The target was a phosphatase of the HAD superfamily (subfamily IIIA, TIGR01668) from the Terrabacteria group, possibly a single domain of the full protein. Its site combined helices, strands and loops, and carried both acidic and basic side chains. The binder was a helical miniprotein of 80 residues. All structures and binding outcomes reported here were computed, not measured.

Target sequence: MIDKFVPDKYFKSIYDINYKLLKTSGVKCLVFDIANTLMPESSTKPNKKVKDLFEDLKDMGFKIILISNNFKKNVESFKEELCVDSAYLSFKPFKFKYKKITKLFDFKDTEIACIGDQLLYDILGANRMNFTSILVNPISVDEYAVSKLNRKLENVIIKKITKKDLFKKGRYYE

Starting binder sequence: SKEEEQEELMRKFREIMDKLFDEAEEDLKEGKDPSIILSKLRRAKKEFAKFFKKANPENKKAMIFVYKQYLKRFINKLRE

A model of the two together, with the target as the first chain:
Amino acid sequence: MIDKFVPDKYFKSIYDINYKLLKTSGVKCLVFDIANTLMPESSTKPNKKVKDLFEDLKDMGFKIILISNNFKKNVESFKEELCVDSAYLSFKPFKFKYKKITKLFDFKDTEIACIGDQLLYDILGANRMNFTSILVNPISVDEYAVSKLNRKLENVIIKKITKKDLFKKGRYYE
Amino acid sequence: SKEEEQEELMRKFREIMDKLFDEAEEDLKEGKDPSIILSKLRRAKKEFAKFFKKANPENKKAMIFVYKQYLKRFINKLRE
């Protein structure tokens, strides 16, 4: 159970991920969380660096899906600006929505990688679906009132998986 | 080319891993004898070793990850 919070891969940012290895491993579809993964939580549109990365990823042949637990208007803006195939508003963790992704796009679970910054939502959701789970550091470190409960829960989980030598914050791996 | 051979090797590797683990997982869901399930897992290990020997360094890295992902998926289904 606690092992479902351990990411398969852990990088500093979306720009450090070894996308070539993912492709060689058979990953065809990338599912990105938006807030604190692509842009700070307050942002309503992607910057040039994200746009350039997504162009490179599309040129490599990846299908890209956005998932967000924010308001639908932000999801649509990112979808349009990044020219991606699909974007979904989701209140993580959502097994039904992830199952829809596998069926709608005819991808096997082994062909999907999910990238996000939160253990409770992004990593758990991906691991439950047997997708590749990739953790990145949150872009914004300003998580005072809104994230305090989530941070307490994640710290307890991090402590447990660190004690079991399954994970260490700041020790990145592919 | 050598690159085309390695790409085909990875494609075949992913196909055989997918087949063997899908079959083992279906056998598990159907409650078949553990020896049948273990036989398919042993075959998957043998196939991994055979493909691994032929793989270039980049593909060896990918094969290890792919095999780990299938084992993880199997273990998750075993716990269900």

The binder initially faced the target with helices 1 and 3. Each trial introduced replacements into the working design, the best binder sequence up to that point, and was compared with it.

## Trial 1: position 73

Variant p.Arg73Tyr was annotated as strongly affinity-lowering in the prediction and was discarded. In helix 3, Arg73 had formed a salt bridge with target Asp109 and lain against Asn130. The variant had no reliable pose, plausibly because neutral tyrosine could not replace the charge pairing.

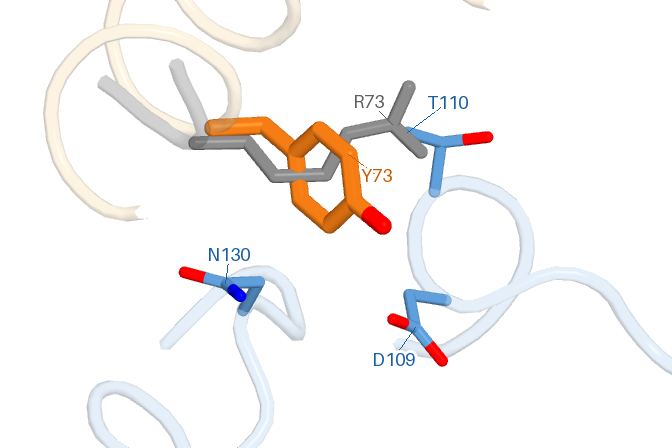
Replacement p.Arg73Tyr near target Asp109, Thr110 and Asn130, with the old side chain gray, the new one orange and target residues blue. Dashes in these pictures mark polar contacts in a single prediction; the text follows the consensus of the predictions, so the two can differ.

## Trial 2: positions 14 and 79

With p.Arg14Leu/p.Arg79His, predicted engagement was severely impaired, and the pair was dropped. Arg14 in helix 1 had hydrogen-bonded to the backbone of target Thr24, while Arg79 in helix 3 had paired with target Asp3. Leucine cannot donate that bond and histidine is mostly uncharged, so either could explain why no dependable complex emerged.

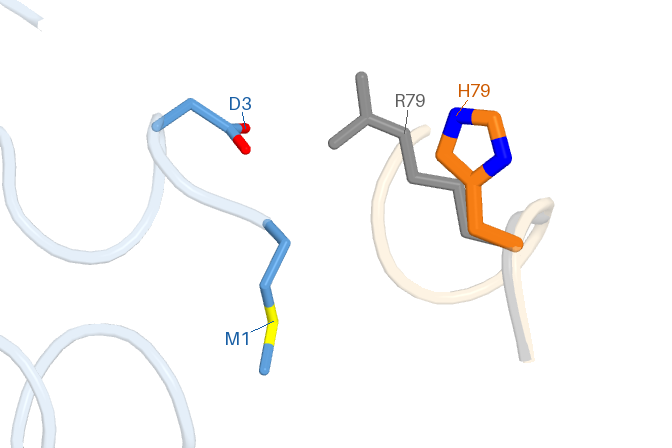
Replacement p.Arg79His, overlaid on the earlier pose, near target Met1 and Asp3.

## Trial 3: position 2

Replacement p.Lys2Glu was likely neutral for binding and was not retained. Neither side chain at the start of helix 1 held a steady target contact, consistent with tolerance of the charge reversal.

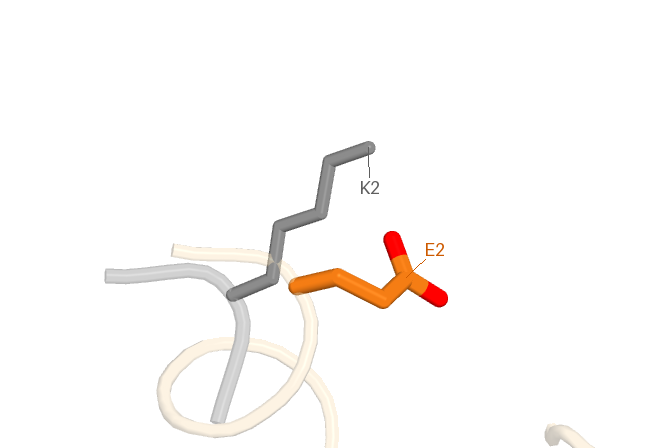
Replacement p.Lys2Glu, with no target residue close enough to draw.

## Trial 4: positions 62 and 66

Variant p.Ala62Gly/p.Val66Glu gave a much worse predicted binder and was rejected. These helix 3 residues had rested on target Thr24 and Ser25, respectively. The variant could not be placed confidently. Glycine may have loosened the helix, or glutamate may have put charge into a snug contact.

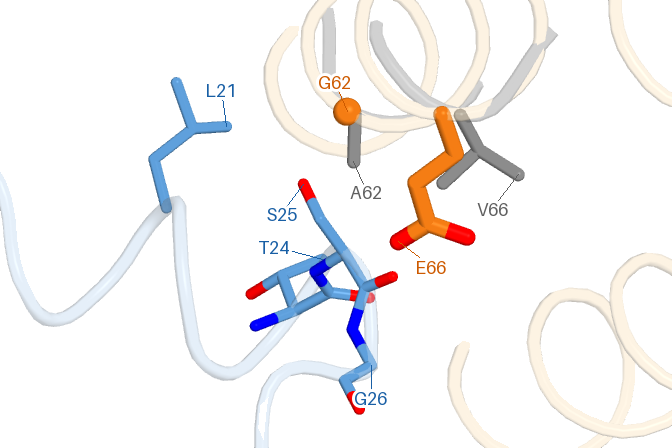
Replacements p.Ala62Gly/p.Val66Glu, overlaid on the earlier pose, near target Leu21, Thr24, Ser25 and Gly26.

## Trial 5: positions 65 and 70

The computed effect of p.Phe65Tyr/p.Tyr70Ala on affinity was highly detrimental, and neither was kept. In helix 3, Phe65 had packed against target Asp8, Lys9 and Thr132, and Tyr70 against Thr110. One ring gained a hydroxyl and the other was removed, leaving no credible pose and no way to apportion the loss.

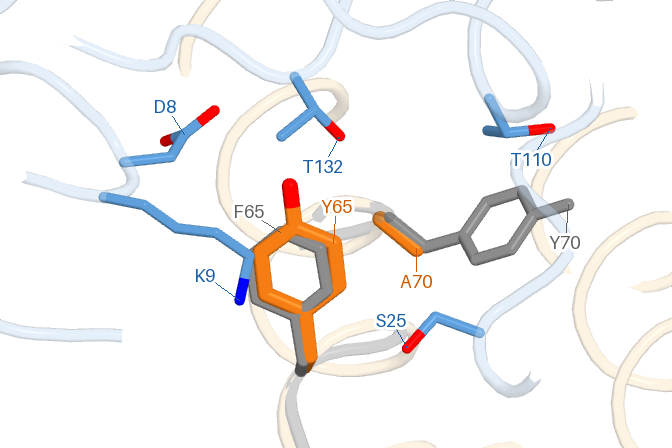
Replacements p.Phe65Tyr/p.Tyr70Ala, overlaid on the earlier pose, near target Asp8, Lys9, Thr110 and Thr132.

## Trial 6: positions 66 and 72

With p.Val66Ser/p.Lys72Gln, the binder was expected to bind far worse, so the working design stood. Lys72 in helix 3 had made a salt bridge with target Asp8 and a hydrogen bond with Asn127. Losing its charge, or valine's nonpolar surface against target Ser25, may have left the pose unresolved.

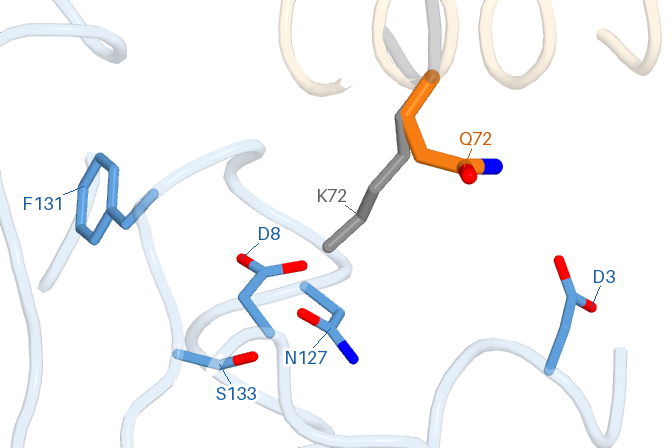
Replacement p.Lys72Gln, overlaid on the earlier pose, near target Asp3, Asp8 and Asn127.

## Trial 7: position 65

Variant p.Phe65Tyr was annotated as sharply lowering predicted affinity and was discarded. Without the second replacement of trial 5, one added hydroxyl still abolished a reliable pose. The space by target Asp8, Lys9 and Thr132 perhaps offered it neither room nor a hydrogen-bond partner.

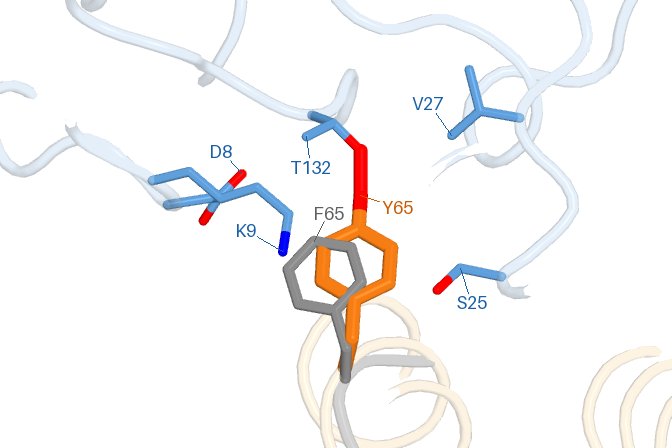
Replacement p.Phe65Tyr near target Asp8, Lys9, Ser25, Val27 and Thr132.

## Trial 8: positions 19 and 38

When the binder took on p.Lys19Glu/p.Leu38Met, its predicted engagement was enhanced, and this became the working design. Neither position, in helices 1 and 2 respectively, touched the target steadily before or after. Contacts did not explain the gain, although altered surface charge or internal packing might have contributed.

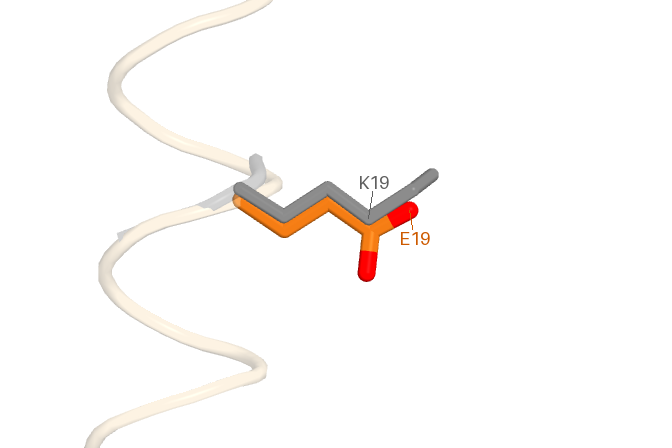
Replacement p.Lys19Glu, with no target residue close enough to draw.

## Trial 9: position 73

Replacement p.Arg73Tyr was likely a major setback in the new background and was not adopted. The pose again became uncertain, supporting the inference that target Asp109 favored a cationic partner.

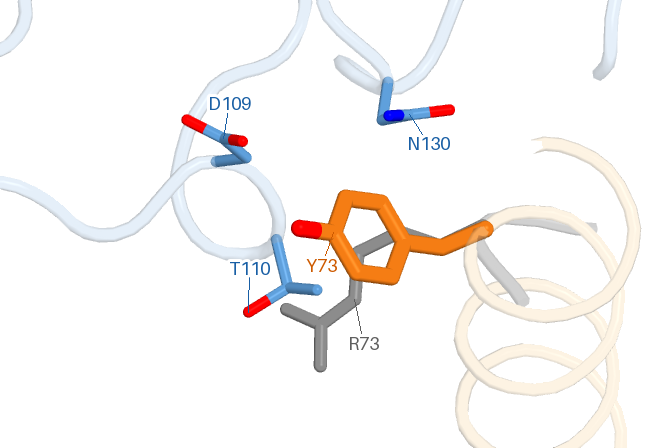
Replacement p.Arg73Tyr near target Asp109, Thr110 and Asn130.

## Trial 10: positions 58 and 70

Variant p.Glu58Trp/p.Tyr70Ile yielded a far weaker predicted binder and was set aside. Glu58 in helix 3 had paired with target Lys20, which bulky, neutral tryptophan could not do by charge. Isoleucine also removed the ring beside target Thr110. Either might account for the lack of a trustworthy pose.

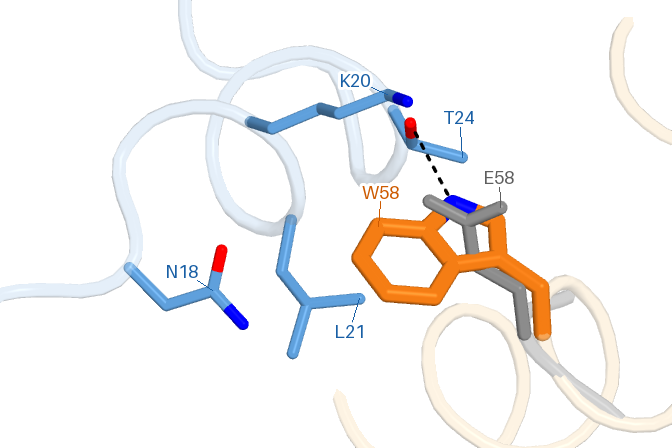
Replacement p.Glu58Trp near target Asn18, Lys20, Leu21 and Thr24.

## Trial 11: positions 14 and 18

The expected effect of p.Arg14Gln/p.Asp18Glu on affinity was very detrimental, and both were dropped. Arg14 had bonded to the target's Thr24 backbone and lain along Ser25 and Gly26, while Asp18 had paired with target Lys108. No convincing complex remained. Glutamine is shorter than arginine and glutamate longer than aspartate, suggesting that reach mattered in helix 1.

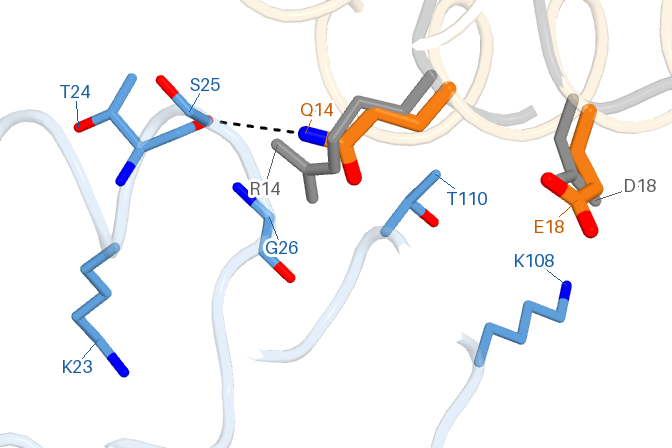
Replacements p.Arg14Gln/p.Asp18Glu near target Thr24, Ser25, Gly26 and Lys108.

## Trial 12: positions 62 and 79

With p.Ala62Pro/p.Arg79Ile, the binder was predicted to bind much worse, and the variant was rejected. Proline could have distorted helix 3 beside target Thr24, and isoleucine could not preserve the salt bridge to target Asp3. The model settled on no firm placement.

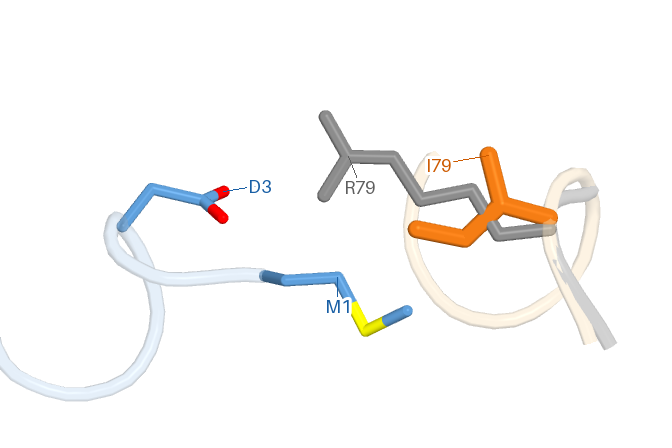
Replacement p.Arg79Ile, overlaid on the earlier pose, near target Met1 and Asp3.

## Trial 13: positions 67 and 69

Variant p.Tyr67Leu/p.Gln69Met was annotated as affinity-enhancing in the prediction and was carried forward. In helix 3, position 67 had no steady target contact with either side chain. Gln69 had hydrogen-bonded to target Asp8, whereas Met69 only grazed Asp8, Asn130, Phe131 and Thr132. That bond was evidently dispensable here, but the contacts did not show which replacement helped.

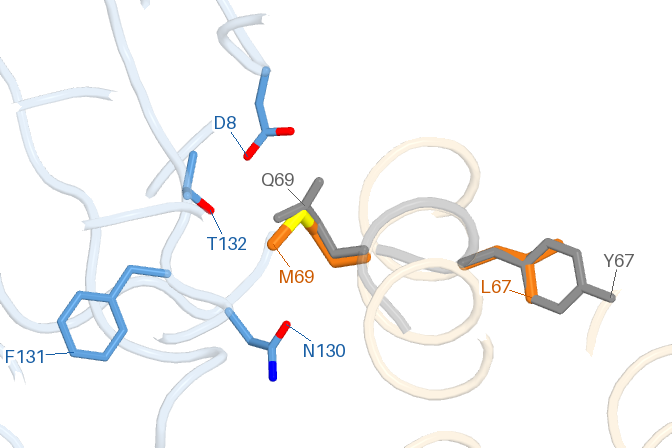
Replacements p.Tyr67Leu/p.Gln69Met near target Asp8, Asn130, Phe131 and Thr132.

## Trial 14: position 62

On taking p.Ala62Val, the binder's modelled engagement was greatly impaired, so alanine stayed. Ala62 had touched target Thr24, while valine also reached Leu21 and Ser25. The broader contact brought no benefit, perhaps because a branched side chain crowded the closely apposed helices.

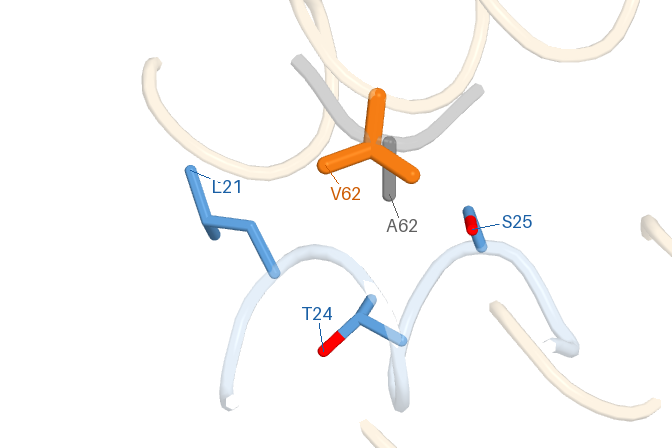
Replacement p.Ala62Val near target Leu21, Thr24 and Ser25.

## Trial 15: position 73

Replacement p.Arg73Ser was likely a large setback and was discarded. Serine hydrogen-bonded to target Asp109 but lost the salt bridge and the Asn130 contact. Elsewhere, binder Phe65 gained contacts with target Leu22 and Ser25, Met69 reached Ser25, and Arg14 left Gly26. As with tyrosine, a neutral hydroxyl appeared a poor substitute for arginine.

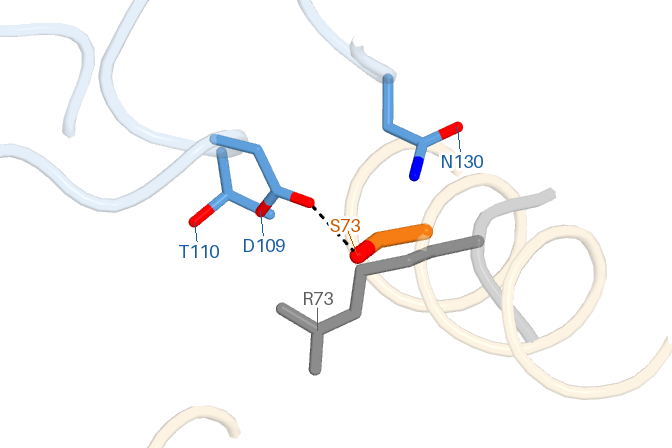
Replacement p.Arg73Ser near target Asp109, Thr110 and Asn130.

## Trial 16: positions 61 and 72

Variant p.Lys61His/p.Lys72Phe made a much poorer predicted binder and was not kept. These helix 3 lysines had formed salt bridges with target Glu174 and Asp8, respectively, and Lys72 had also bonded to Asn127. Removing either charge may have cost the variant a well-defined pose.

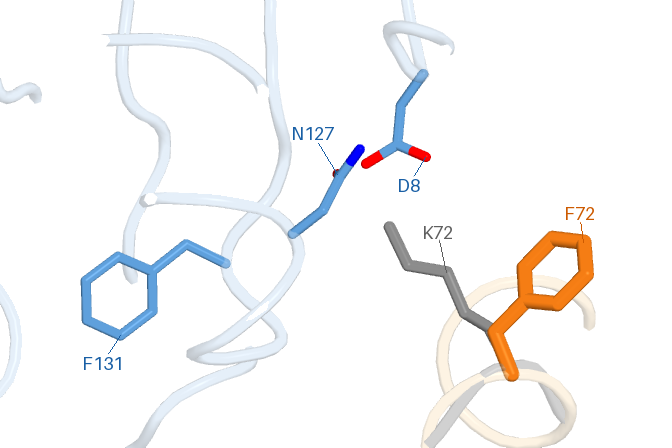
Replacement p.Lys72Phe, overlaid on the earlier pose, near target Asp8, Asn127 and Phe131.

## Trial 17: position 75

The predicted effect of p.Ile75Lys on affinity was strongly beneficial, and it entered the working design. Neither side chain at this helix 3 position contacted the target steadily, although binder Met69 now packed against target Asp8. Added positive charge may have complemented the target's Asp3 and Asp8 at a distance, but direct contacts did not explain so large a gain.

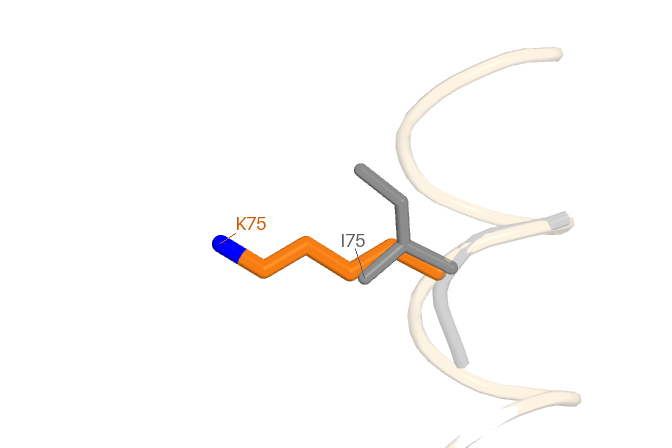
Replacement p.Ile75Lys, with no target residue close enough to draw.

## Trial 18: positions 59 and 70

With p.Asn59Asp/p.Tyr70Ile, the binder was expected to bind far worse, and the pair was rejected. Position 59 in helix 3 only brushed target Thr24 in either form. Ile70 lost tyrosine's contact with target Thr110, while Met69 gained one with Thr132. The missing ring was a plausible cause, though the new charge could not be excluded.

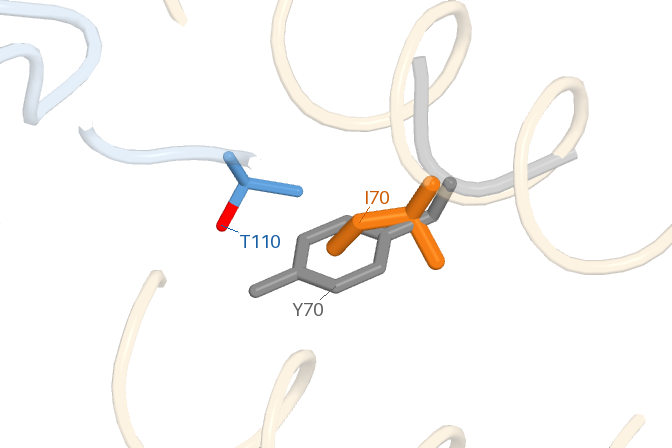
Replacement p.Tyr70Ile near target Thr110.

## Final design and target preferences

The best design, from trial 17, carried p.Lys19Glu/p.Leu38Met/p.Tyr67Leu/p.Gln69Met/p.Ile75Lys. It had a confidently modelled interface and was predicted to bind far better than the starting design.

Final binder sequence: SKEEEQEELMRKFREIMDELFDEAEEDLKEGKDPSIIMSKLRRAKKEFAKFFKKANPENKKAMIFVLKMYLKRFKNKLRE

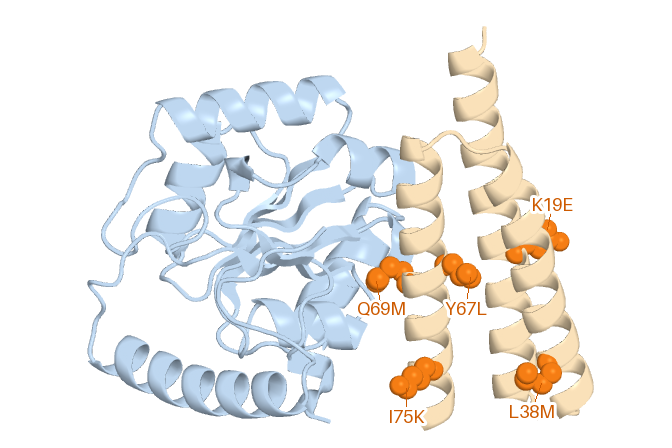
The final complex, with the target pale blue, the binder pale orange and side chains differing from the start as orange spheres.

The predictions favored a helix 3 presenting long cationic side chains, Lys72, Arg73 and Arg79, to target Asp8, Asp109 and Asp3. Binder Asp18 and Glu58 supplied the opposite charge for target Lys108 and Lys20, while Arg14 and Asn76 hydrogen-bonded to the target's Thr24 backbone and Asn130. Packing favored a small Ala62, an unsubstituted Phe65 ring, nonpolar Val66 and aromatic Tyr70, with Met10 and Met69 also in contact. Evidence was firmest for positions 62, 65 and 73, which were changed singly.

The predictions argued against neutralizing salt bridges, enlarging residue 62 or adding a hydroxyl to residue 65. They favored preserving these contacts and varying their surroundings, most clearly with lysine at position 75.